# Shaping a nanobody against the UPF0235 protein EPO44_18040

The nanobody covers a surface of the bacterial UPF0235 protein EPO44_18040 where strands from both ends of the chain meet the end of a helix. Hydrophobic side chains form the middle of this patch, with charged ones around its rim.

Target sequence: MAFKIWITVKPQAKREEVKKTAEGEYAASVHAPAREGKANEALVELLADHFSVPKSSVKIIRGQTGRKKLVEIT

Starting nanobody: EVQLVESGGRLVRTGGSLRLSCAASGYTPSTYVMGWFRQAPGKEREVVAAIHSEIDSPWYADSVKGRFTISRDNAKNTVYLQMNSLKPEDTAVYYCARLDLNNRRKINSDDFDYWGQGTQVTVSS

The two are predicted to dock like this:
């Protein structure tokens, strides 16, 4: 059983937060810069906290290098 | 303690539609998963649909995709299962169940915390 969501990442934000923008779509603001996977690492931690699952339950399955990502929650 | 009460199960003909309701009462944490399960006679219980409290895109088992829709009404603390294009193989007792996620838990169909009493759905030929 796995839930899939679309995430638009906002790097270098002053506040870390997750906001719903549409059905199944969210904006995630992270402190980390966009480069070298740092935003992705911060995104995984932020989403795990927001959805109350372990980090290992959060996988970026599409859009590894882009700001819009498909994320799977298990 | 959370209590779950299903309603709406009845006899319908093949091709028919039915909506099940699950009313929740008691303490309801802010983060959880609600699931609809079913158990046909002589079969293991299986999850057919689920919705996370913070995720609007539900999950469906392949056997019900395109026919069943899970939804919620937070003002009424109620989750629904709209079942369309019903087949005899959909005949089962349907259960509503809840998984609390307060302690960062993996979402596992075997570990749901609270269960309703079940409501019988029978689909005739």
């Amino acid at each position: 059983m796995a839930f899939k969501i679309w995430i638009t990442v906002k790097p270098q934000a002053k506040r870390e937060e997750v906001k719903k923008t549409a059905e199944g779509e969210y904006a995630a603001s992270v402190h980390a810069p966009a480069r070298e996977g740092k935003a992705n690492e911060a995104l995984v931690e932020l989403l795990a906290d927001h959805f109350s699952v372990p980090k290992s339950s959060v996988k970026i399955i599409r859009g590894q290098t882009g700001r819009k990502k498909l994320v799977e929650i298990t | 303690e959370v209590q779950l009460v299903e309603s709406g199960g009845r006899l319908v003909r093949t091709g028919g539609s039915l909506r099940l309701s699950c009313a929740a009462s008691g303490y309801t944490p802010s983060t959880y998963v609600m699931g609809w399960f079913r158990q046909a006679p002589g079969k293991e219980r299986e999850v057919v649909a689920a919705i996370h409290s913070e995720i609007d895109s539900p999950w469906y088992a392949d056997s019900v995709k395109g026919r069943f829709t899970i939804s919620r009404d937070n003002a009424k603390n109620t989750v629904y299962l709209q079942m369309n294009s019903l087949k005899p193989e959909d005949t089962a007792v349907y259960y509503c169940a809840r998984l609390d996620l307060n302690n960062r838990r993996k979402i596992n169909s075997d570990d749901f915390d609270y269960w309703g009493q079940g409501t019988q759905v029978t689909v005739s030929s």

Residues are numbered sequentially along each chain, not by an antibody scheme. At the start, binder H52, I55 and W59 in CDR2 and I107 in CDR3 gather around target F3. At the rim, binder D56 pairs with target K20, and binder R104 with target D49. All structures and binding effects here are inferred by computation, not observed in experiments.

## 1. S57D and R105V

What happens when S57D in CDR2 is combined with R105V in CDR3?

Predicted binding is greatly reduced, so the starting nanobody remains the working design. Binder S57 hydrogen-bonds to the backbone of target K4, whereas aspartate only grazes that strand, and neighbouring binder D56 stops packing against target K20. Position 105 makes little contact before or after. A carboxylate may be a poor substitute for serine's hydroxyl, but neither replacement is tested alone.

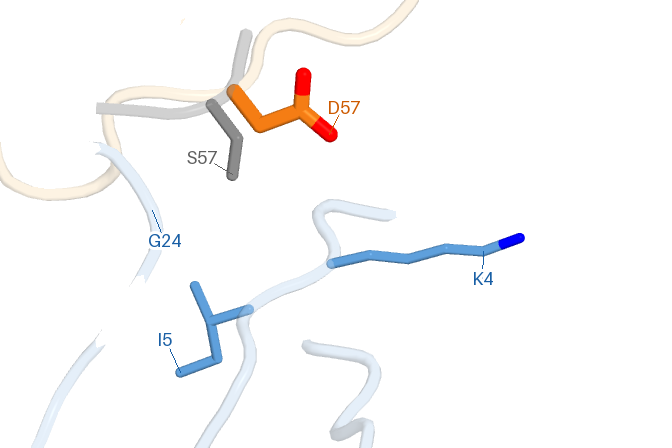
S57D near target K4, I5 and G24, with the old side chain in gray, the new one in orange and target residues in blue. These views use one predicted model apiece and draw its polar contacts as dashes; the text goes by what most predictions agree on, which may be fewer bonds.

## 2. I55L and I107L

How does the nanobody fare with I55L in CDR2 and I107L in CDR3?

The modelled interaction gets weaker. Position 55 keeps target F3 and F51 but exchanges I73 for I5 and Y26, while position 107 exchanges target M1 for I73. Nearby, CDR2 loses hydrogen bonds to target Y26 and K4. Leucine is as hydrophobic as isoleucine but branches differently, so shape probably matters at one or both sites.

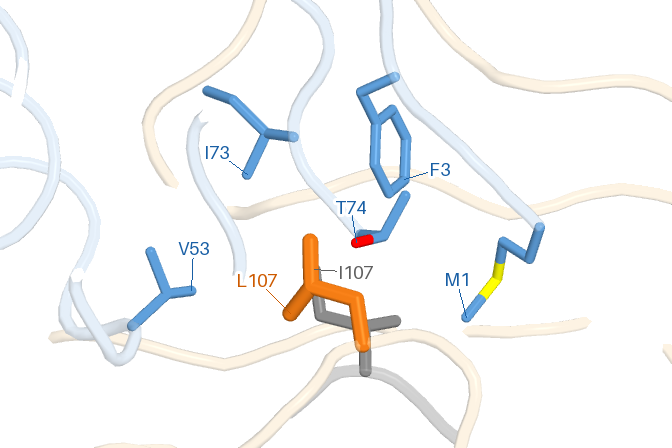
I107L among target M1, F3, V53, I73 and T74.

## 3. E54A

What does E54A in CDR2 do?

This mutant is predicted to bind better and becomes the working design. Alanine keeps both the backbone hydrogen bond to target Y26 and the contact with target F51, so neither needs glutamate's charge. Elsewhere, binder R104 gains a salt bridge to target E45 and binder T31 a hydrogen bond to target S52, though binder S57 loses its bond to target K4. Removing a carboxylate with no salt-bridge partner may lower the cost of shedding water.

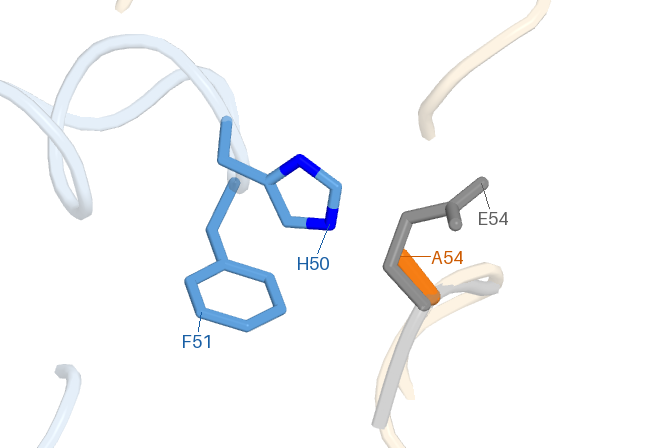
E54A beside target H50 and F51.

## 4. R105H

What follows from R105H in CDR3?

Predicted binding is reduced. In the working design, binder R105 shares a backbone-to-backbone hydrogen bond with target S52, but histidine only brushes that loop. Binder D56 also loses its backbone bond to target Y26. Arginine may help by holding its own backbone in position.

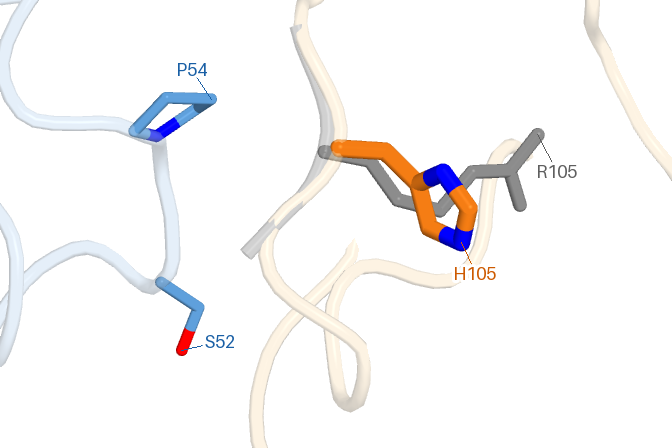
R105H beside target S52 and P54.

## 5. R104L

And R104L, one residue earlier in CDR3?

The mutant is predicted to bind worse. Arginine forms salt bridges with E45 and D49 on the target helix and lies against target A48, S52, V53 and P54. Leucine retains only S52 and V53. A purely hydrophobic side chain seems ill suited to this acidic rim.

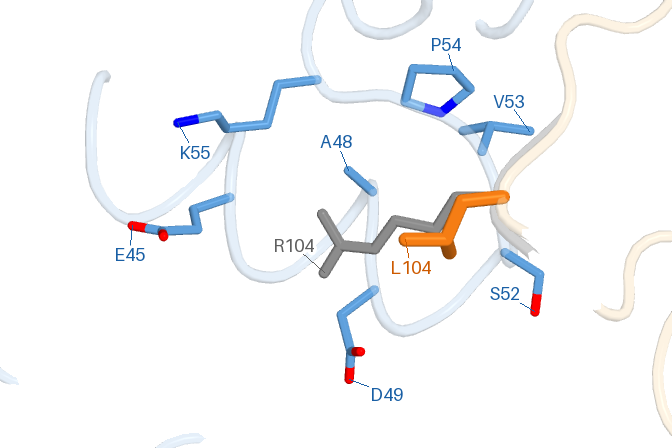
R104L with target E45, A48, D49 and the stretch from S52 to K55.

## 6. L101D

What is the effect of L101D in CDR3?

Predicted binding is sharply reduced. Leucine makes only glancing contact with target F51 and S52, yet the mutant cannot be placed reliably on the target. With no new contacts to read, the cause is uncertain, although a charge here might disturb the shape of CDR3.

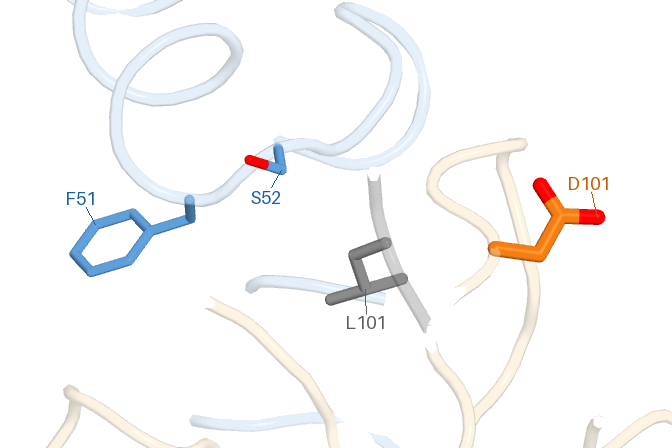
L101D near target F51 and S52, with the mutant laid onto the working design's pose.

## 7. I107H

How does the design respond to I107H in CDR3?

The modelled interaction gets weaker. Isoleucine rests against target M1, F3, V53 and T74, and its backbone bonds to that of T74. Histidine still hydrogen-bonds to the T74 backbone and reaches target I73, but gives up M1 and V53. A flat, polar ring probably fits this hydrophobic site less well.

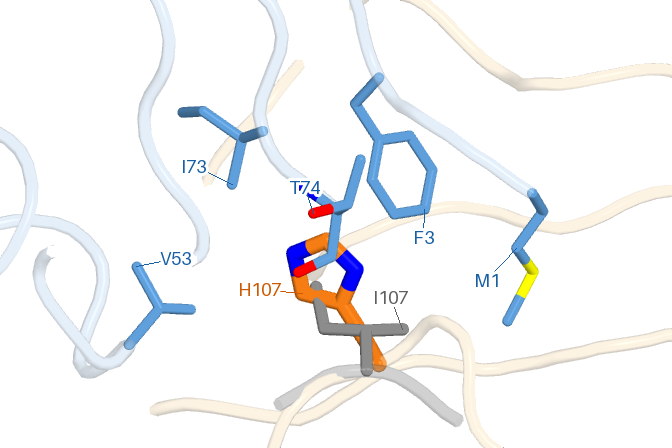
I107H among target M1, F3, V53, I73 and T74.

## 8. A54K and S57T

What comes of making A54K and S57T together in CDR2?

Predicted binding is improved, and both replacements enter the working design. Lysine keeps alanine's contacts with target Y26 and F51, and also lies against target H50 and hydrogen-bonds to its backbone. Binder I55 gains contact with target I5. Threonine, like the serine before it, only skims target F3, K4 and G24. A positive charge could suit the exposed carbonyls at the helix end, but the gain belongs to the pair.

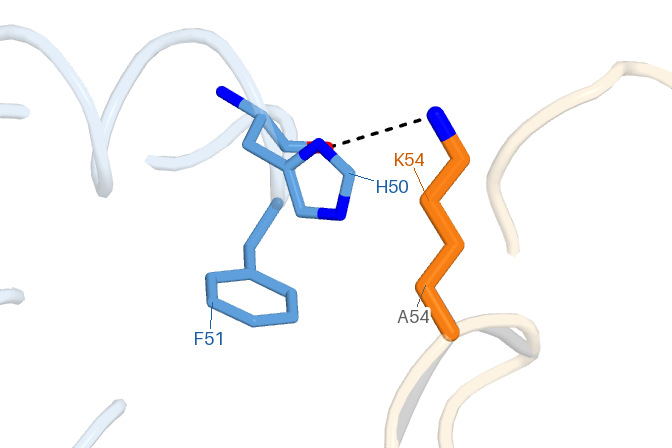
A54K beside target H50 and F51.

## 9. D56Y

What changes with D56Y in CDR2?

This mutant is predicted to bind worse. Aspartate makes a salt bridge with target K20, touches target E23 and bonds through its backbone to target Y26. Tyrosine merely leans on K20. The aromatic ring apparently cannot make up for the lost polar interactions.

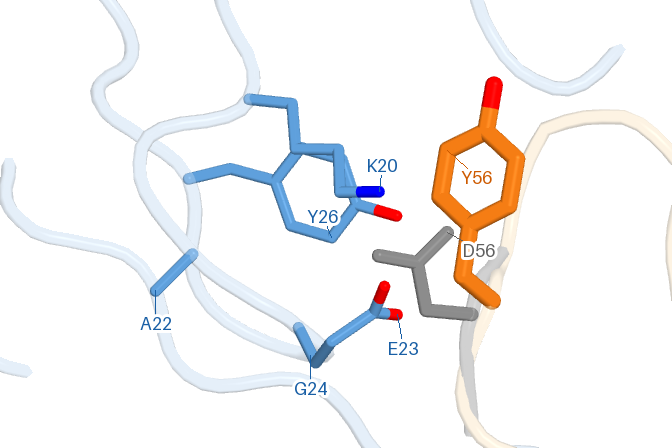
D56Y with target K20, A22, E23, G24 and Y26.

## 10. L101I and R105M

Where do L101I and R105M, both in CDR3, take the design?

The modelled interaction gets much weaker. Position 101 stays at the fringe of the interface, while methionine at 105 lacks arginine's backbone bond to target S52. Binder R104 also loses target E45 and A48, and binder K54 no longer packs against target H50. This suggests a shift in how the loops sit, which either replacement could cause.

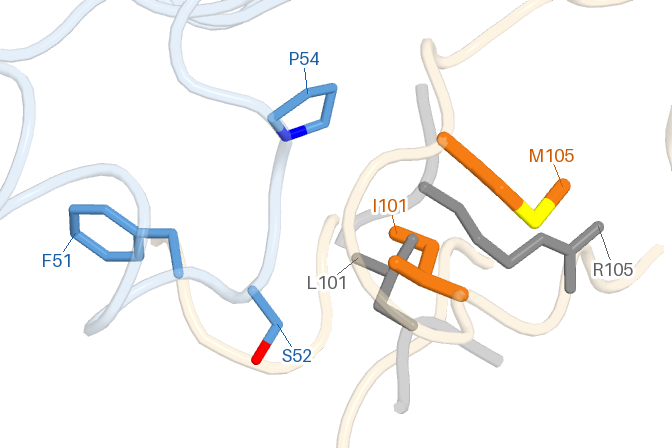
R105M and L101I near target F51, S52 and P54.

## 11. R104K and I107Y

What if CDR3 carries R104K and I107Y?

Predicted binding is greatly reduced. Lysine keeps the salt bridge to target D49 but loses E45 and A48. Tyrosine touches all of isoleucine's partners plus target I73, yet lacks the backbone bond to target T74, and binder I55 loses its own contact with I73. The larger ring may crowd the site, though its effect cannot be separated from that of R104K.

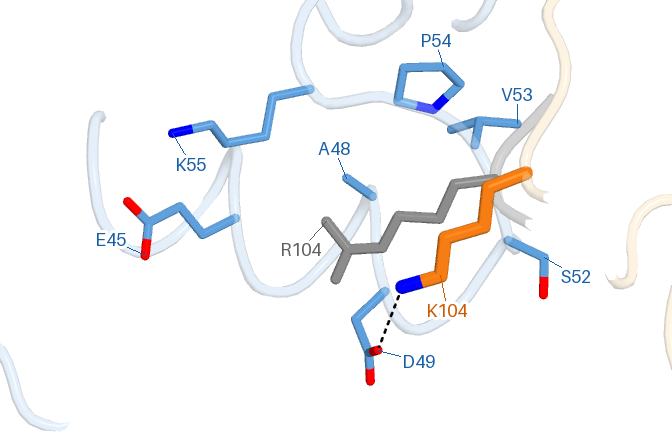
R104K with target E45, A48, D49 and the stretch from S52 to K55.

## 12. K54W

How does K54W in CDR2 compare with the working design?

It is predicted to bind far worse. Tryptophan preserves the contacts with target Y26 and F51 but loses lysine's packing and hydrogen bond at target H50. Alanine also does without H50, so the size of the drop may additionally reflect a bulky, rigid ring fitting poorly at the helix end.

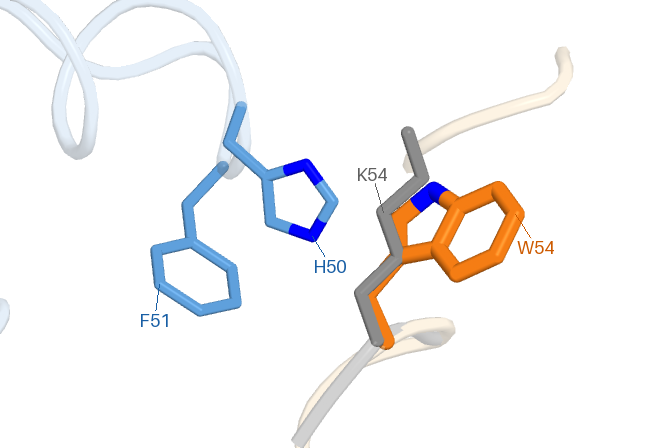
K54W beside target H50 and F51.

## 13. R104H

What does R104H do in CDR3?

Predicted binding is essentially unchanged, and the working design keeps arginine. Histidine loses the salt bridges to target E45 and D49 and retains only S52 and V53, just as leucine does. The contacts therefore do not explain why the two fare differently. Polarity may matter more here than the salt bridges, although the two mutants come from different working designs.

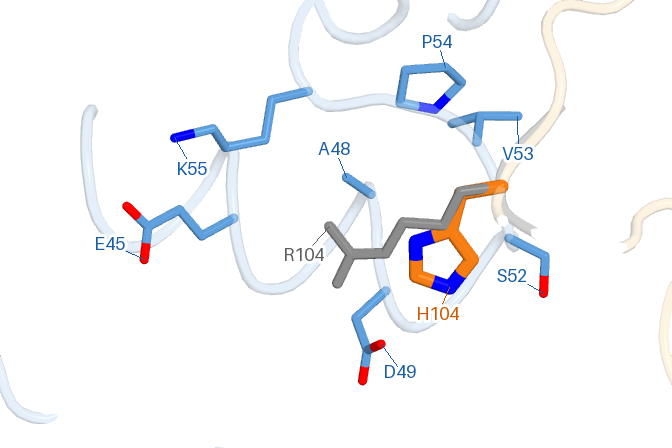
R104H with target E45, A48, D49 and the stretch from S52 to K55.

## 14. T57W and P58L

What results from the adjacent CDR2 replacements T57W and P58L?

The modelled interaction gets far weaker. Both original residues only graze the target around F3, and the mutant yields no dependable arrangement of the complex. Added bulk at 57 or the loss of proline's rigidity at 58 might displace binder I55 and W59, but this is conjecture.

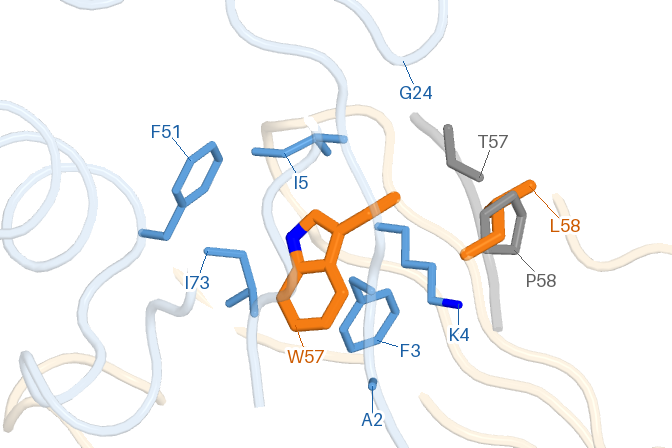
T57W and P58L laid onto the working design's pose, near target A2, F3, K4, I5, G24, F51 and I73.

## 15. R105I

How does R105I in CDR3 turn out?

Predicted binding is reduced. The backbone bond to target S52 disappears, leaving isoleucine in only faint contact with that loop. Histidine and methionine mutants lose the same bond, which supports the idea that this side chain influences where the backbone lies.

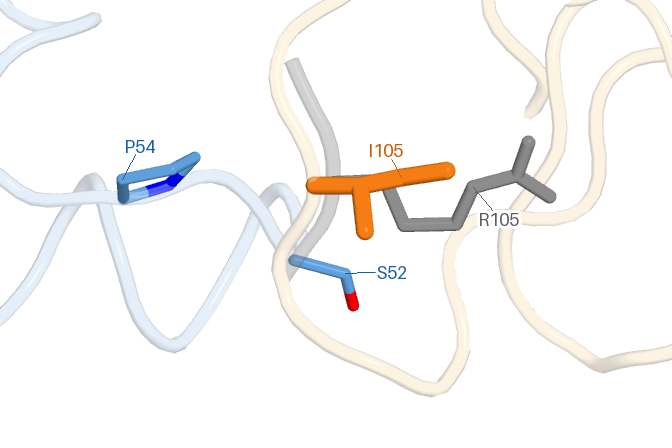
R105I beside target S52 and P54.

## 16. I51L

What happens with I51L in CDR2?

The modelled interaction stays about the same, and the replacement is not carried forward. Both side chains scarcely reach target F3, so the change in branching probably has little interface to disturb.

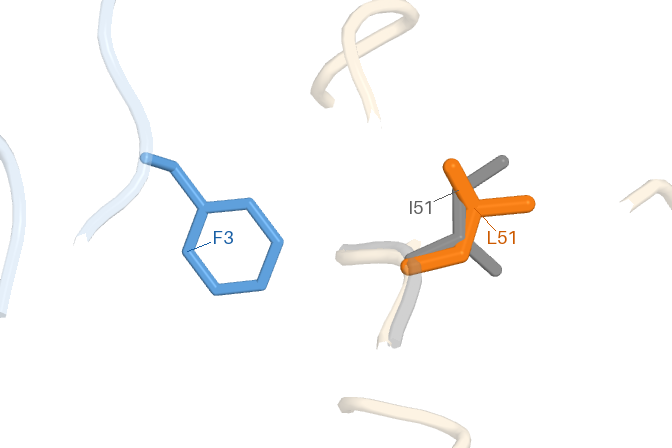
I51L near target F3.

## What does this target want from a binder?

The best design overall is mutant 8, which differs from the start by E54K and S57T and is predicted to bind better.

Final sequence: EVQLVESGGRLVRTGGSLRLSCAASGYTPSTYVMGWFRQAPGKEREVVAAIHSKIDTPWYADSVKGRFTISRDNAKNTVYLQMNSLKPEDTAVYYCARLDLNNRRKINSDDFDYWGQGTQVTVSS

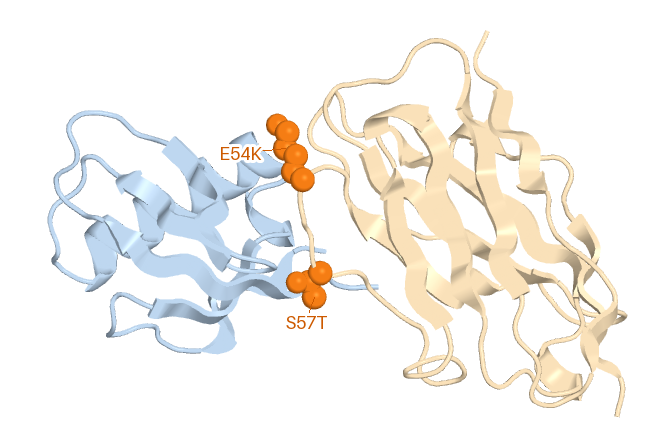
The whole final complex, with the target in pale blue, the binder in pale orange and the side chains changed by E54K and S57T as orange spheres.

The predictions favor a hydrophobic centre built around target F3 and F51, with binder H52, I55, W59 and I107 carrying much of the contact. Isoleucine is the best-supported choice at 55 and 107, since histidine at 107 and paired leucines both reduce predicted binding.

At the rim, they favor polar side chains on the binder: aspartate at 56 facing target K20, and lysine at 54, introduced alongside T57, reaching target H50. Position 104 accepts arginine or histidine beside the acidic helix, but leucine fares worse. Arginine is preferred at 105, where the backbone bonds to target S52.

The predictions argue against glutamate or tryptophan at binder position 54, tyrosine at 56 and aspartate at 101. They also call for care at 57, 58, 101 and 105, because mutants altered at these lightly contacting positions include some of the largest losses in predicted binding.